The antibody Fv covers a patch of strands and loops on a biotin/lipoyl-containing protein from Scopulibacillus, a largely hydrophobic surface with a few charged side chains.

Target: MHIREIITKRWGEIEILTSPIFGTIEEVIVKGNSVKEFDPLFIIRNEQGALEKITAGLNGIIELLNVKKGDKVVPGTVLAHFKNVYFGK

Starting design: VH: EVQLVESGGGLVQPGGSLRLSCAASGFTFSNYLMTWVRQAPGKGLEWVSVIFLGGKTAYADSVKGRFTISRHNSKNTLFLQMNSLRAEDTAVYYCARGPFGPNLDVWGQGTTVTVSS VL: DIQMTQSPSSLSASVGDRVTITCRASQSVGMALNWYQQKPGKAPKLLIFAASRLQTGAPSRFSGSGSGTDFTLTISSLQPEDFATYYCQQFDGEPIITFGQGTKLEIK

Structure prediction before any mutation:
Amino acid sequence: MHIREIITKRWGEIEILTSPIFGTIEEVIVKGNSVKEFDPLFIIRNEQGALEKITAGLNGIIELLNVKKGDKVVPGTVLAHFKNVYFGK
Amino acid sequence: EVQLVESGGGLVQPGGSLRLSCAASGFTFSNYLMTWVRQAPGKGLEWVSVIFLGGKTAYADSVKGRFTISRHNSKNTLFLQMNSLRAEDTAVYYCARGPFGPNLDVWGQGTTVTVSS
Amino acid sequence: DIQMTQSPSSLSASVGDRVTITCRASQSVGMALNWYQQKPGKAPKLLIFAASRLQTGAPSRFSGSGSGTDFTLTISSLQPEDFATYYCQQFDGEPIITFGQGTKLEIK
Repeated sequence: MHIREIITKRWGEIEILTSPIFGTIEEVIVKGNSVKEFDPLFIIRNEQGALEKITAGLNGIIELLNVKKGDKVVPGTVLAHFKNVYFGK
Repeated sequence: EVQLVESGGGLVQPGGSLRLSCAASGFTFSNYLMTWVRQAPGKGLEWVSVIFLGGKTAYADSVKGRFTISRHNSKNTLFLQMNSLRAEDTAVYYCARGPFGPNLDVWGQGTTVTVSS
Repeated sequence: DIQMTQSPSSLSASVGDRVTITCRASQSVGMALNWYQQKPGKAPKLLIFAASRLQTGAPSRFSGSGSGTDFTLTISSLQPEDFATYYCQQFDGEPIITFGQGTKLEIK
């Protein structure tokens, strides 16, 4: 299964997680709201029918999930509202 | 049919206030990102504000602190409260929806705001 | 802030011509680029989303290409109804939404 990092967009106080690819949501893996870098978040079936695992690029909190299994997505589709939380040091 | 209809434009003095409304019909309003975009006479398109499904908002620097976007999902209505209006706010104001993000697939007809002494 | 620069600012072309309009982002926006058509006195209409995807109902003579910083809108055979102003729009950077300054297409 191909692994691909989710795209995090930040505009002032707004942070959102967006799809890097075209496809259909096969699974929402996210459990609870706390997310660490490299955590699997979604499985997307791409336009060729292959499954891609979409992983977190940052530590943080999922504030709202915007998609469910079966939803069609394009690059830039909002998958979740996110708040970056620095857990280091 | 999917429709967006803006209202509330008019003539206002500098420093004044107006509230724009955008009535939505023909789709599940709460599932869409909503946006205001303006166009000054003879000029290009300028993004004003966005409100996401979860209620988070963003503003262009030129309107930040003066304009407030809001939505009332049960009434299928988007609002723009405009305070401390300036001459440079004179424009046609469009509301637009985004099905997956800011790819604005349906626009209203626009409402005209004129800020003049 | 991301700046979107369209070229040319205006052009004249004949019916049947192949027309290209370019859009350059000051930093990469990936494929987060849309194209809109606006006729005088009307609201803009989405033509192309995600750099290259044709919006439902848009004529197939329109196509988009590019990624990163350089994007092109192509009209394969210009029709009289294509007389309009065209805008590119990014949604990847800061500010969240930026439009290009527009390209006015006039029919000779």

All structures and outcomes here come from computation, not from measurement. Numbering is sequential along each chain; binder residues are marked VH or VL, and unmarked residues belong to the target. Each mutant is compared with the parent, the best design so far.

VL R53L replaces a CDR-L2 arginine that lies against F22 and forms a salt bridge with E47. Predicted binding is reduced. The mutant has no reliable pose, but leucine cannot pair with glutamate, so the missing charge is a likely cause.

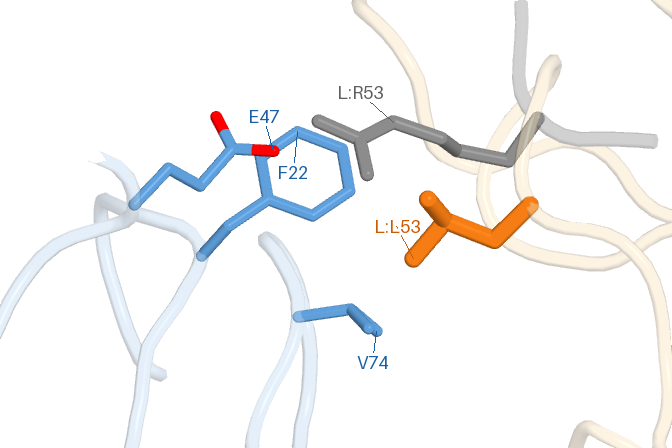
VL R53L near F22, E47 and V74, with the old side chain gray, the new one orange and target residues blue. Dashes in these pictures mark polar contacts in a single prediction; the text goes by what most predictions agree on, which may be fewer bonds.

VL R53K+G93P+I96K changes the same arginine and two CDR-L3 residues: VL G93, whose backbone hydrogen-bonds to W11, and VL I96, which rests on that ring. The mutant ranks lower. Its placement is uncertain; a stiffened backbone, a charge beside W11 or a shorter reach toward E47 could each contribute.

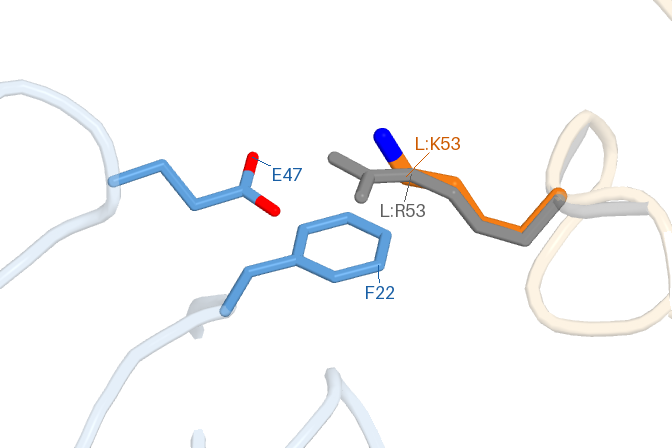
VL R53K with F22 and E47, the mutant overlaid on the parent's pose.

VH F100L alters a CDR-H3 residue that contacts T77 and shares a backbone hydrogen bond with V78. Predicted binding is improved, and this mutant becomes the parent. Leucine keeps both interactions, so the contacts do not explain the gain; the smaller side chain may simply fit more easily.

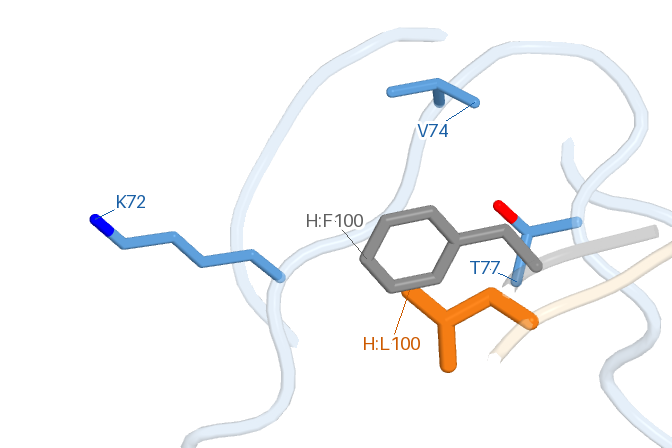
VH F100L with K72, V74 and T77.

VL A32W puts a large ring at a CDR-L1 position that has no stable target contact. It ranks far lower. No dependable pose emerges, and the surroundings in this parent may not accommodate tryptophan.

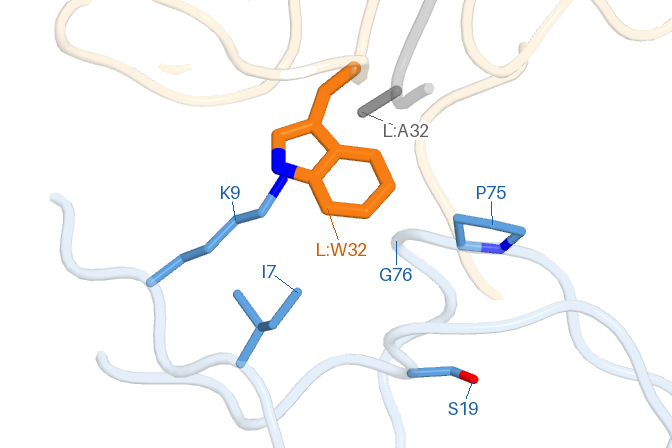
VL A32W with I7, K9, S19, P75 and G76.

VL A50L enlarges a CDR-L2 alanine that sits against F22 and V74. The mutation is predicted to weaken binding greatly. The new contacts are unresolved, but a methyl group may already fill the available space.

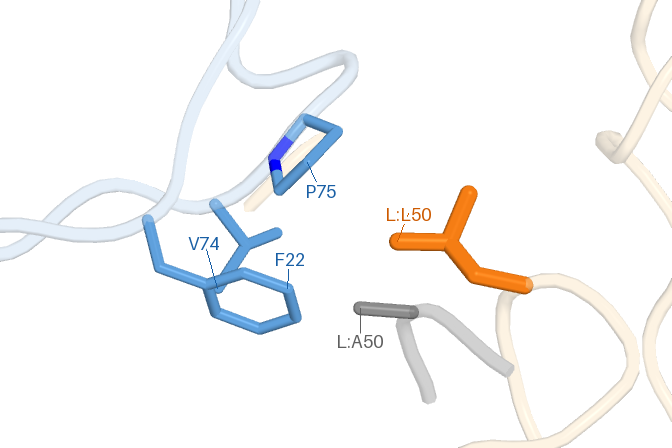
VL A50L beside F22, V74 and P75.

VH K56R exchanges the CDR-H2 lysine that forms a salt bridge with E63. Predicted binding is sharply reduced, and the complex cannot be modelled with confidence. Since the charge is retained, the site probably depends on lysine's size or geometry as well.

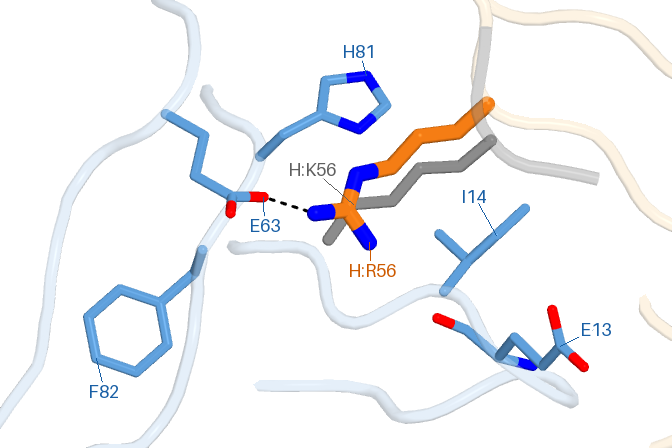
VH K56R with E13, I14, E63 and H81.

VH L53I+G54D + VL D92K changes two CDR-H2 residues that graze L64 and H81, along with the CDR-L3 aspartate paired with K9. The mutant ranks far lower and lacks a trustworthy pose. Repulsion between the new lysine and K9 is plausible, although the VH mutations may share the blame.

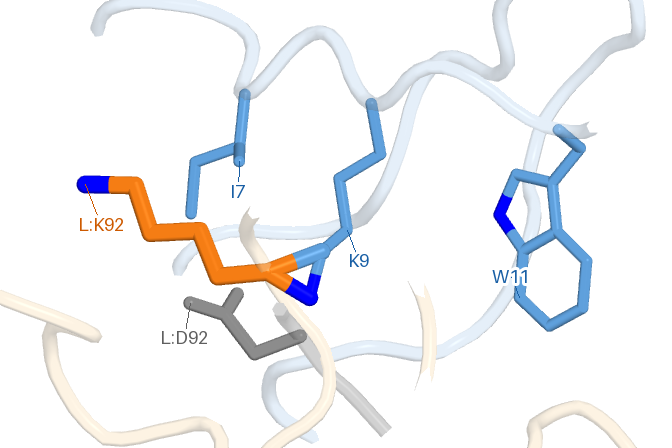
VL D92K near I7, K9 and W11.

VL D92T+G93M+I96V replaces the same partner of K9 and two residues that touch W11, one through its backbone and one through its side chain. Predicted binding is reduced. The pose is uncertain; threonine cannot keep the salt bridge, but that loss cannot be separated from the changes around W11.

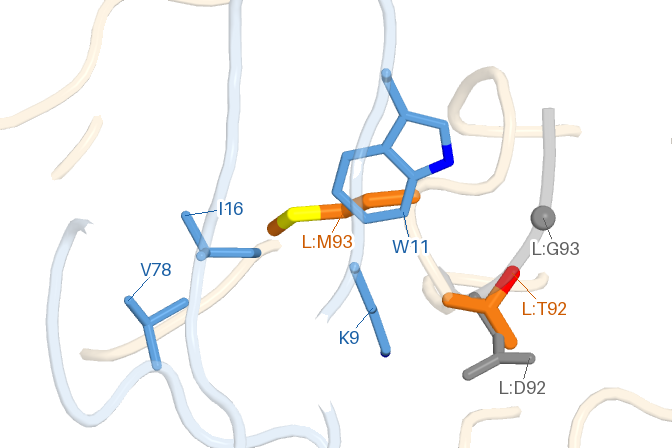
VL D92T+G93M with K9, W11, I16 and V78, overlaid on the parent's pose.

VH L100F+G101V + VL F91W restores the phenylalanine by T77, enlarges a glycine that brushes V78, and alters a residue that contacts W11 and hydrogen-bonds to K9 through its backbone. It ranks far lower, with no reliable structure. The reversion undoes an earlier gain, and the other added bulk may crowd the interface.

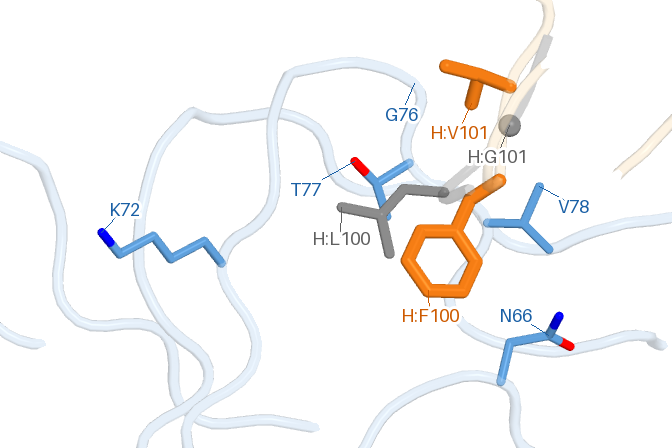
VH L100F+G101V with N66, G76, T77 and V78.

VL I96W swaps the isoleucine against W11 for an aromatic residue. Predicted binding is essentially unchanged, and the mutation is not kept. Tryptophan still meets W11 and also reaches I16 and V78, so broader contact does not guarantee a better ranking.

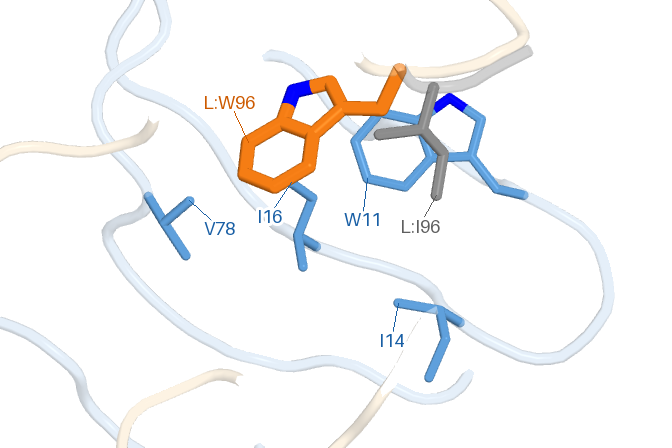
VL I96W with W11, I14, I16 and V78.

VH G54I adds a side chain where glycine only skims L64 and H81. It is predicted to strengthen binding and is carried forward. Isoleucine now packs against both residues, and VH K56 gains a hydrogen bond to the backbone of E13. Covering this strand surface with a nonpolar group is the likely benefit.

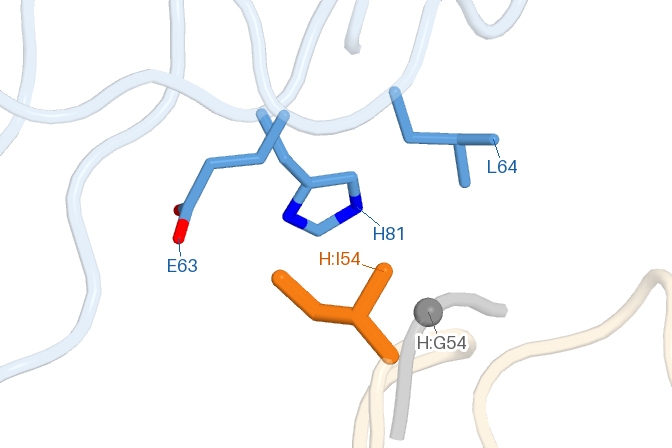
VH G54I beside E63, L64 and H81.

VL A32W+D92Y+E94P changes the noncontacting alanine, the aspartate paired with K9 and a glutamate at the fringe of W11. Predicted binding is greatly reduced. Without a credible pose, the loss cannot be traced to either new ring or to the proline.

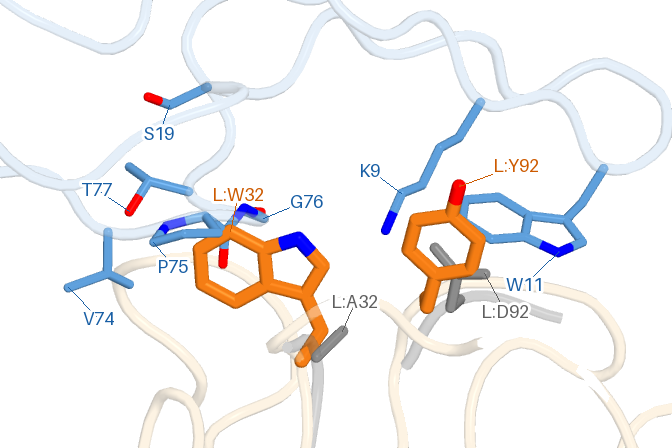
VL A32W+D92Y with K9, W11, P75 and G76, overlaid on the parent's pose.

VL A32W is tested alone in the parent carrying VH G54I, where the alanine still makes no lasting contact. Again it ranks far lower and its pose is unresolved. The change in CDR-H2 evidently does not help this tryptophan fit.

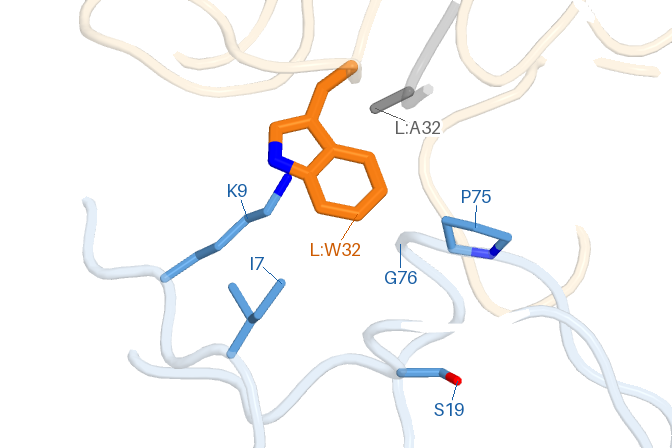
VL A32W among I7, K9, S19, P75 and G76.

VH F52V shrinks a CDR-H2 residue lying on I14 and H81. The mutant ranks about level with the parent, which is retained. Valine keeps both contacts, suggesting that the ring is dispensable, while VL F91 trades W11 and I16 for G76.

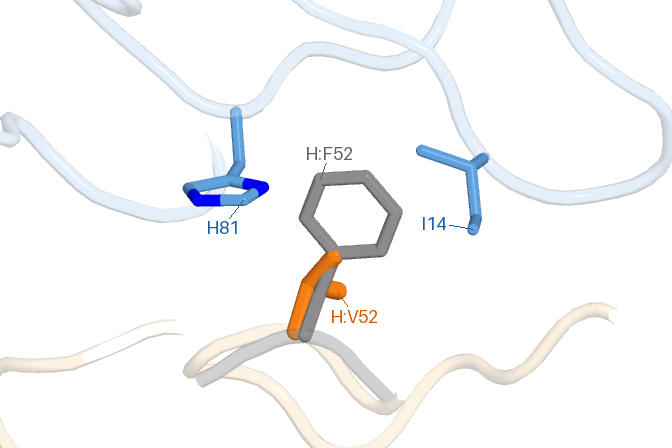
VH F52V with I14 and H81.

VH N103F + VL A32W+D92Y changes two residues without stable target contacts and the aspartate that pairs with K9. Predicted binding is greatly improved, making this the new parent. VL W32 spreads over K9, T18, P75 and G76, while VL Y92 packs against K9 and hydrogen-bonds to it through the backbone. Aromatic rings suit lysine's long aliphatic stem, which may compensate for the lost salt bridge. VH F103 makes no steady contact but might help shape the loops. The same VL pair fared badly with VL E94P and without VH N103F, so the credit goes to the combination.

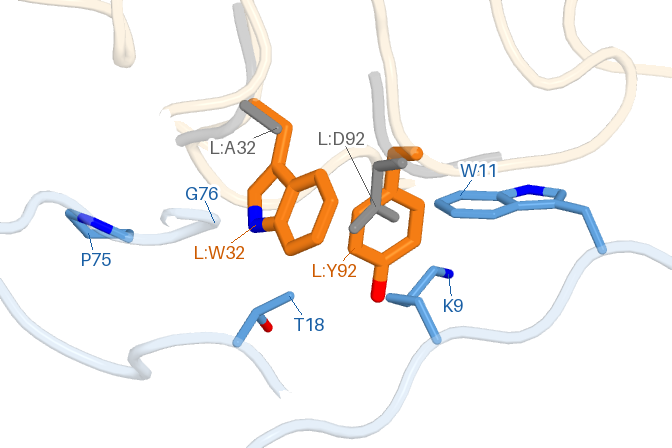
VL A32W+D92Y with K9, W11, T18, P75 and G76.

VH I54K+T57H + VL I96S replaces the isoleucine covering E63, L64 and H81, a threonine grazing I14, and the isoleucine on W11. It ranks far lower. VH K54 retains only L64, and neighboring VH L53 loses L64 and H81, whereas VH H57 and VL S96 keep the earlier partners. Poorer nonpolar coverage by CDR-H2 is a likely cause, though no mutation is isolated.

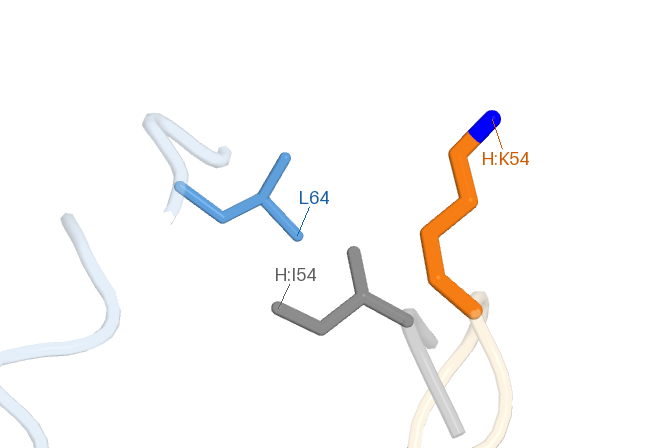
VH I54K beside L64, with the parent overlaid on the mutant's pose.

VL E94P removes a glutamate that rests against W11 in the current parent. It is predicted to weaken binding substantially. Proline makes no stable target contact, and several CDR-H2 contacts shift. Lost packing on W11 or a constrained CDR-L3 may be costly in this background.

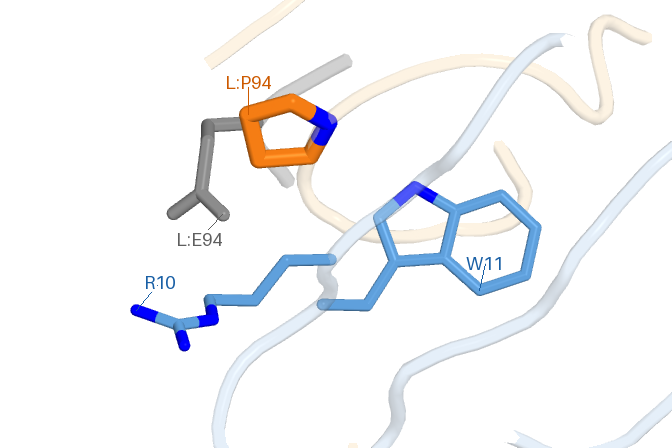
VL E94P near R10 and W11.

VH F52V+P99K + VL E94P combines that mutation with changes to the phenylalanine now on I14 and I16 and to a noncontacting CDR-H3 proline. The mutant ranks higher and becomes the parent. VH V52 touches I14 and H81, while neither VH K99 nor VL P94 steadily engages the target. In CDR-H3, VH L100, VH P102 and VH F103 gain contacts with T77, W11 and V74, respectively. Removing VH P99 may let that loop settle and offset the VL proline, but this is not tested separately.

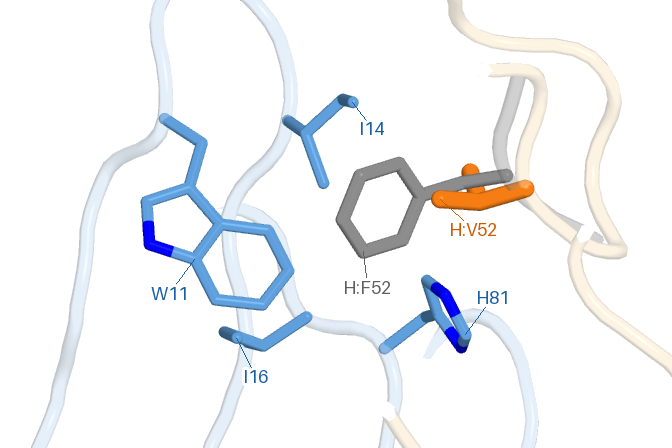
VH F52V with W11, I14, I16 and H81.

This last parent is the best design overall and ranks far higher than the start. It carries VH F52V+G54I+P99K+F100L+N103F and VL A32W+D92Y+E94P.

Final design: VH: EVQLVESGGGLVQPGGSLRLSCAASGFTFSNYLMTWVRQAPGKGLEWVSVIVLIGKTAYADSVKGRFTISRHNSKNTLFLQMNSLRAEDTAVYYCARGKLGPFLDVWGQGTTVTVSS VL: DIQMTQSPSSLSASVGDRVTITCRASQSVGMWLNWYQQKPGKAPKLLIFAASRLQTGAPSRFSGSGSGTDFTLTISSLQPEDFATYYCQQFYGPPIITFGQGTKLEIK

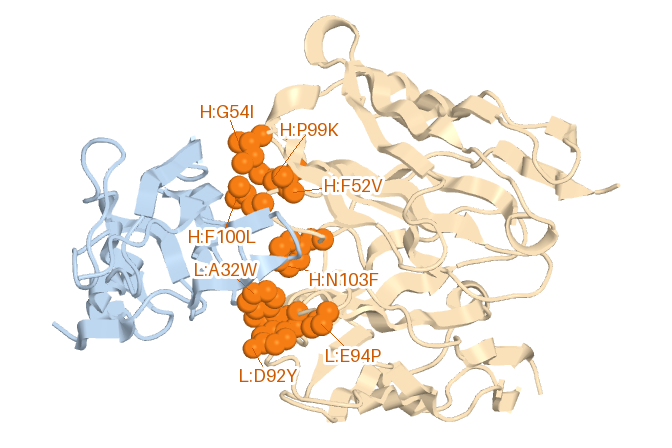
The final complex, with the target pale blue, the binder pale orange and side chains that differ from the start as orange spheres.

The predictions favor a binder with fitted nonpolar packing and two particular charge pairs: VH K56 with E63 and VL R53 with E47. In CDR-H2 they favor isoleucine at VH 54 over L64 and H81, while valine suffices at VH 52. In CDR-H3 they prefer leucine to phenylalanine at VH 100, whose backbone bonds to V78, and the best design places VH F103 on V74 and T77. W11 is a shared contact for several loops, with either isoleucine or tryptophan accepted at VL 96. Around K9, aromatics at VL 32 and VL 92 are favored together with VH F103.

The changes to avoid, by these predictions, are leucine at VL 50 or VL 53, arginine at VH 56, and VL A32W or VL E94P made alone. Charge at VH 54, lysine at VL 92 and polar residues at VL 96 also look unfavorable, though they appear only alongside other mutations.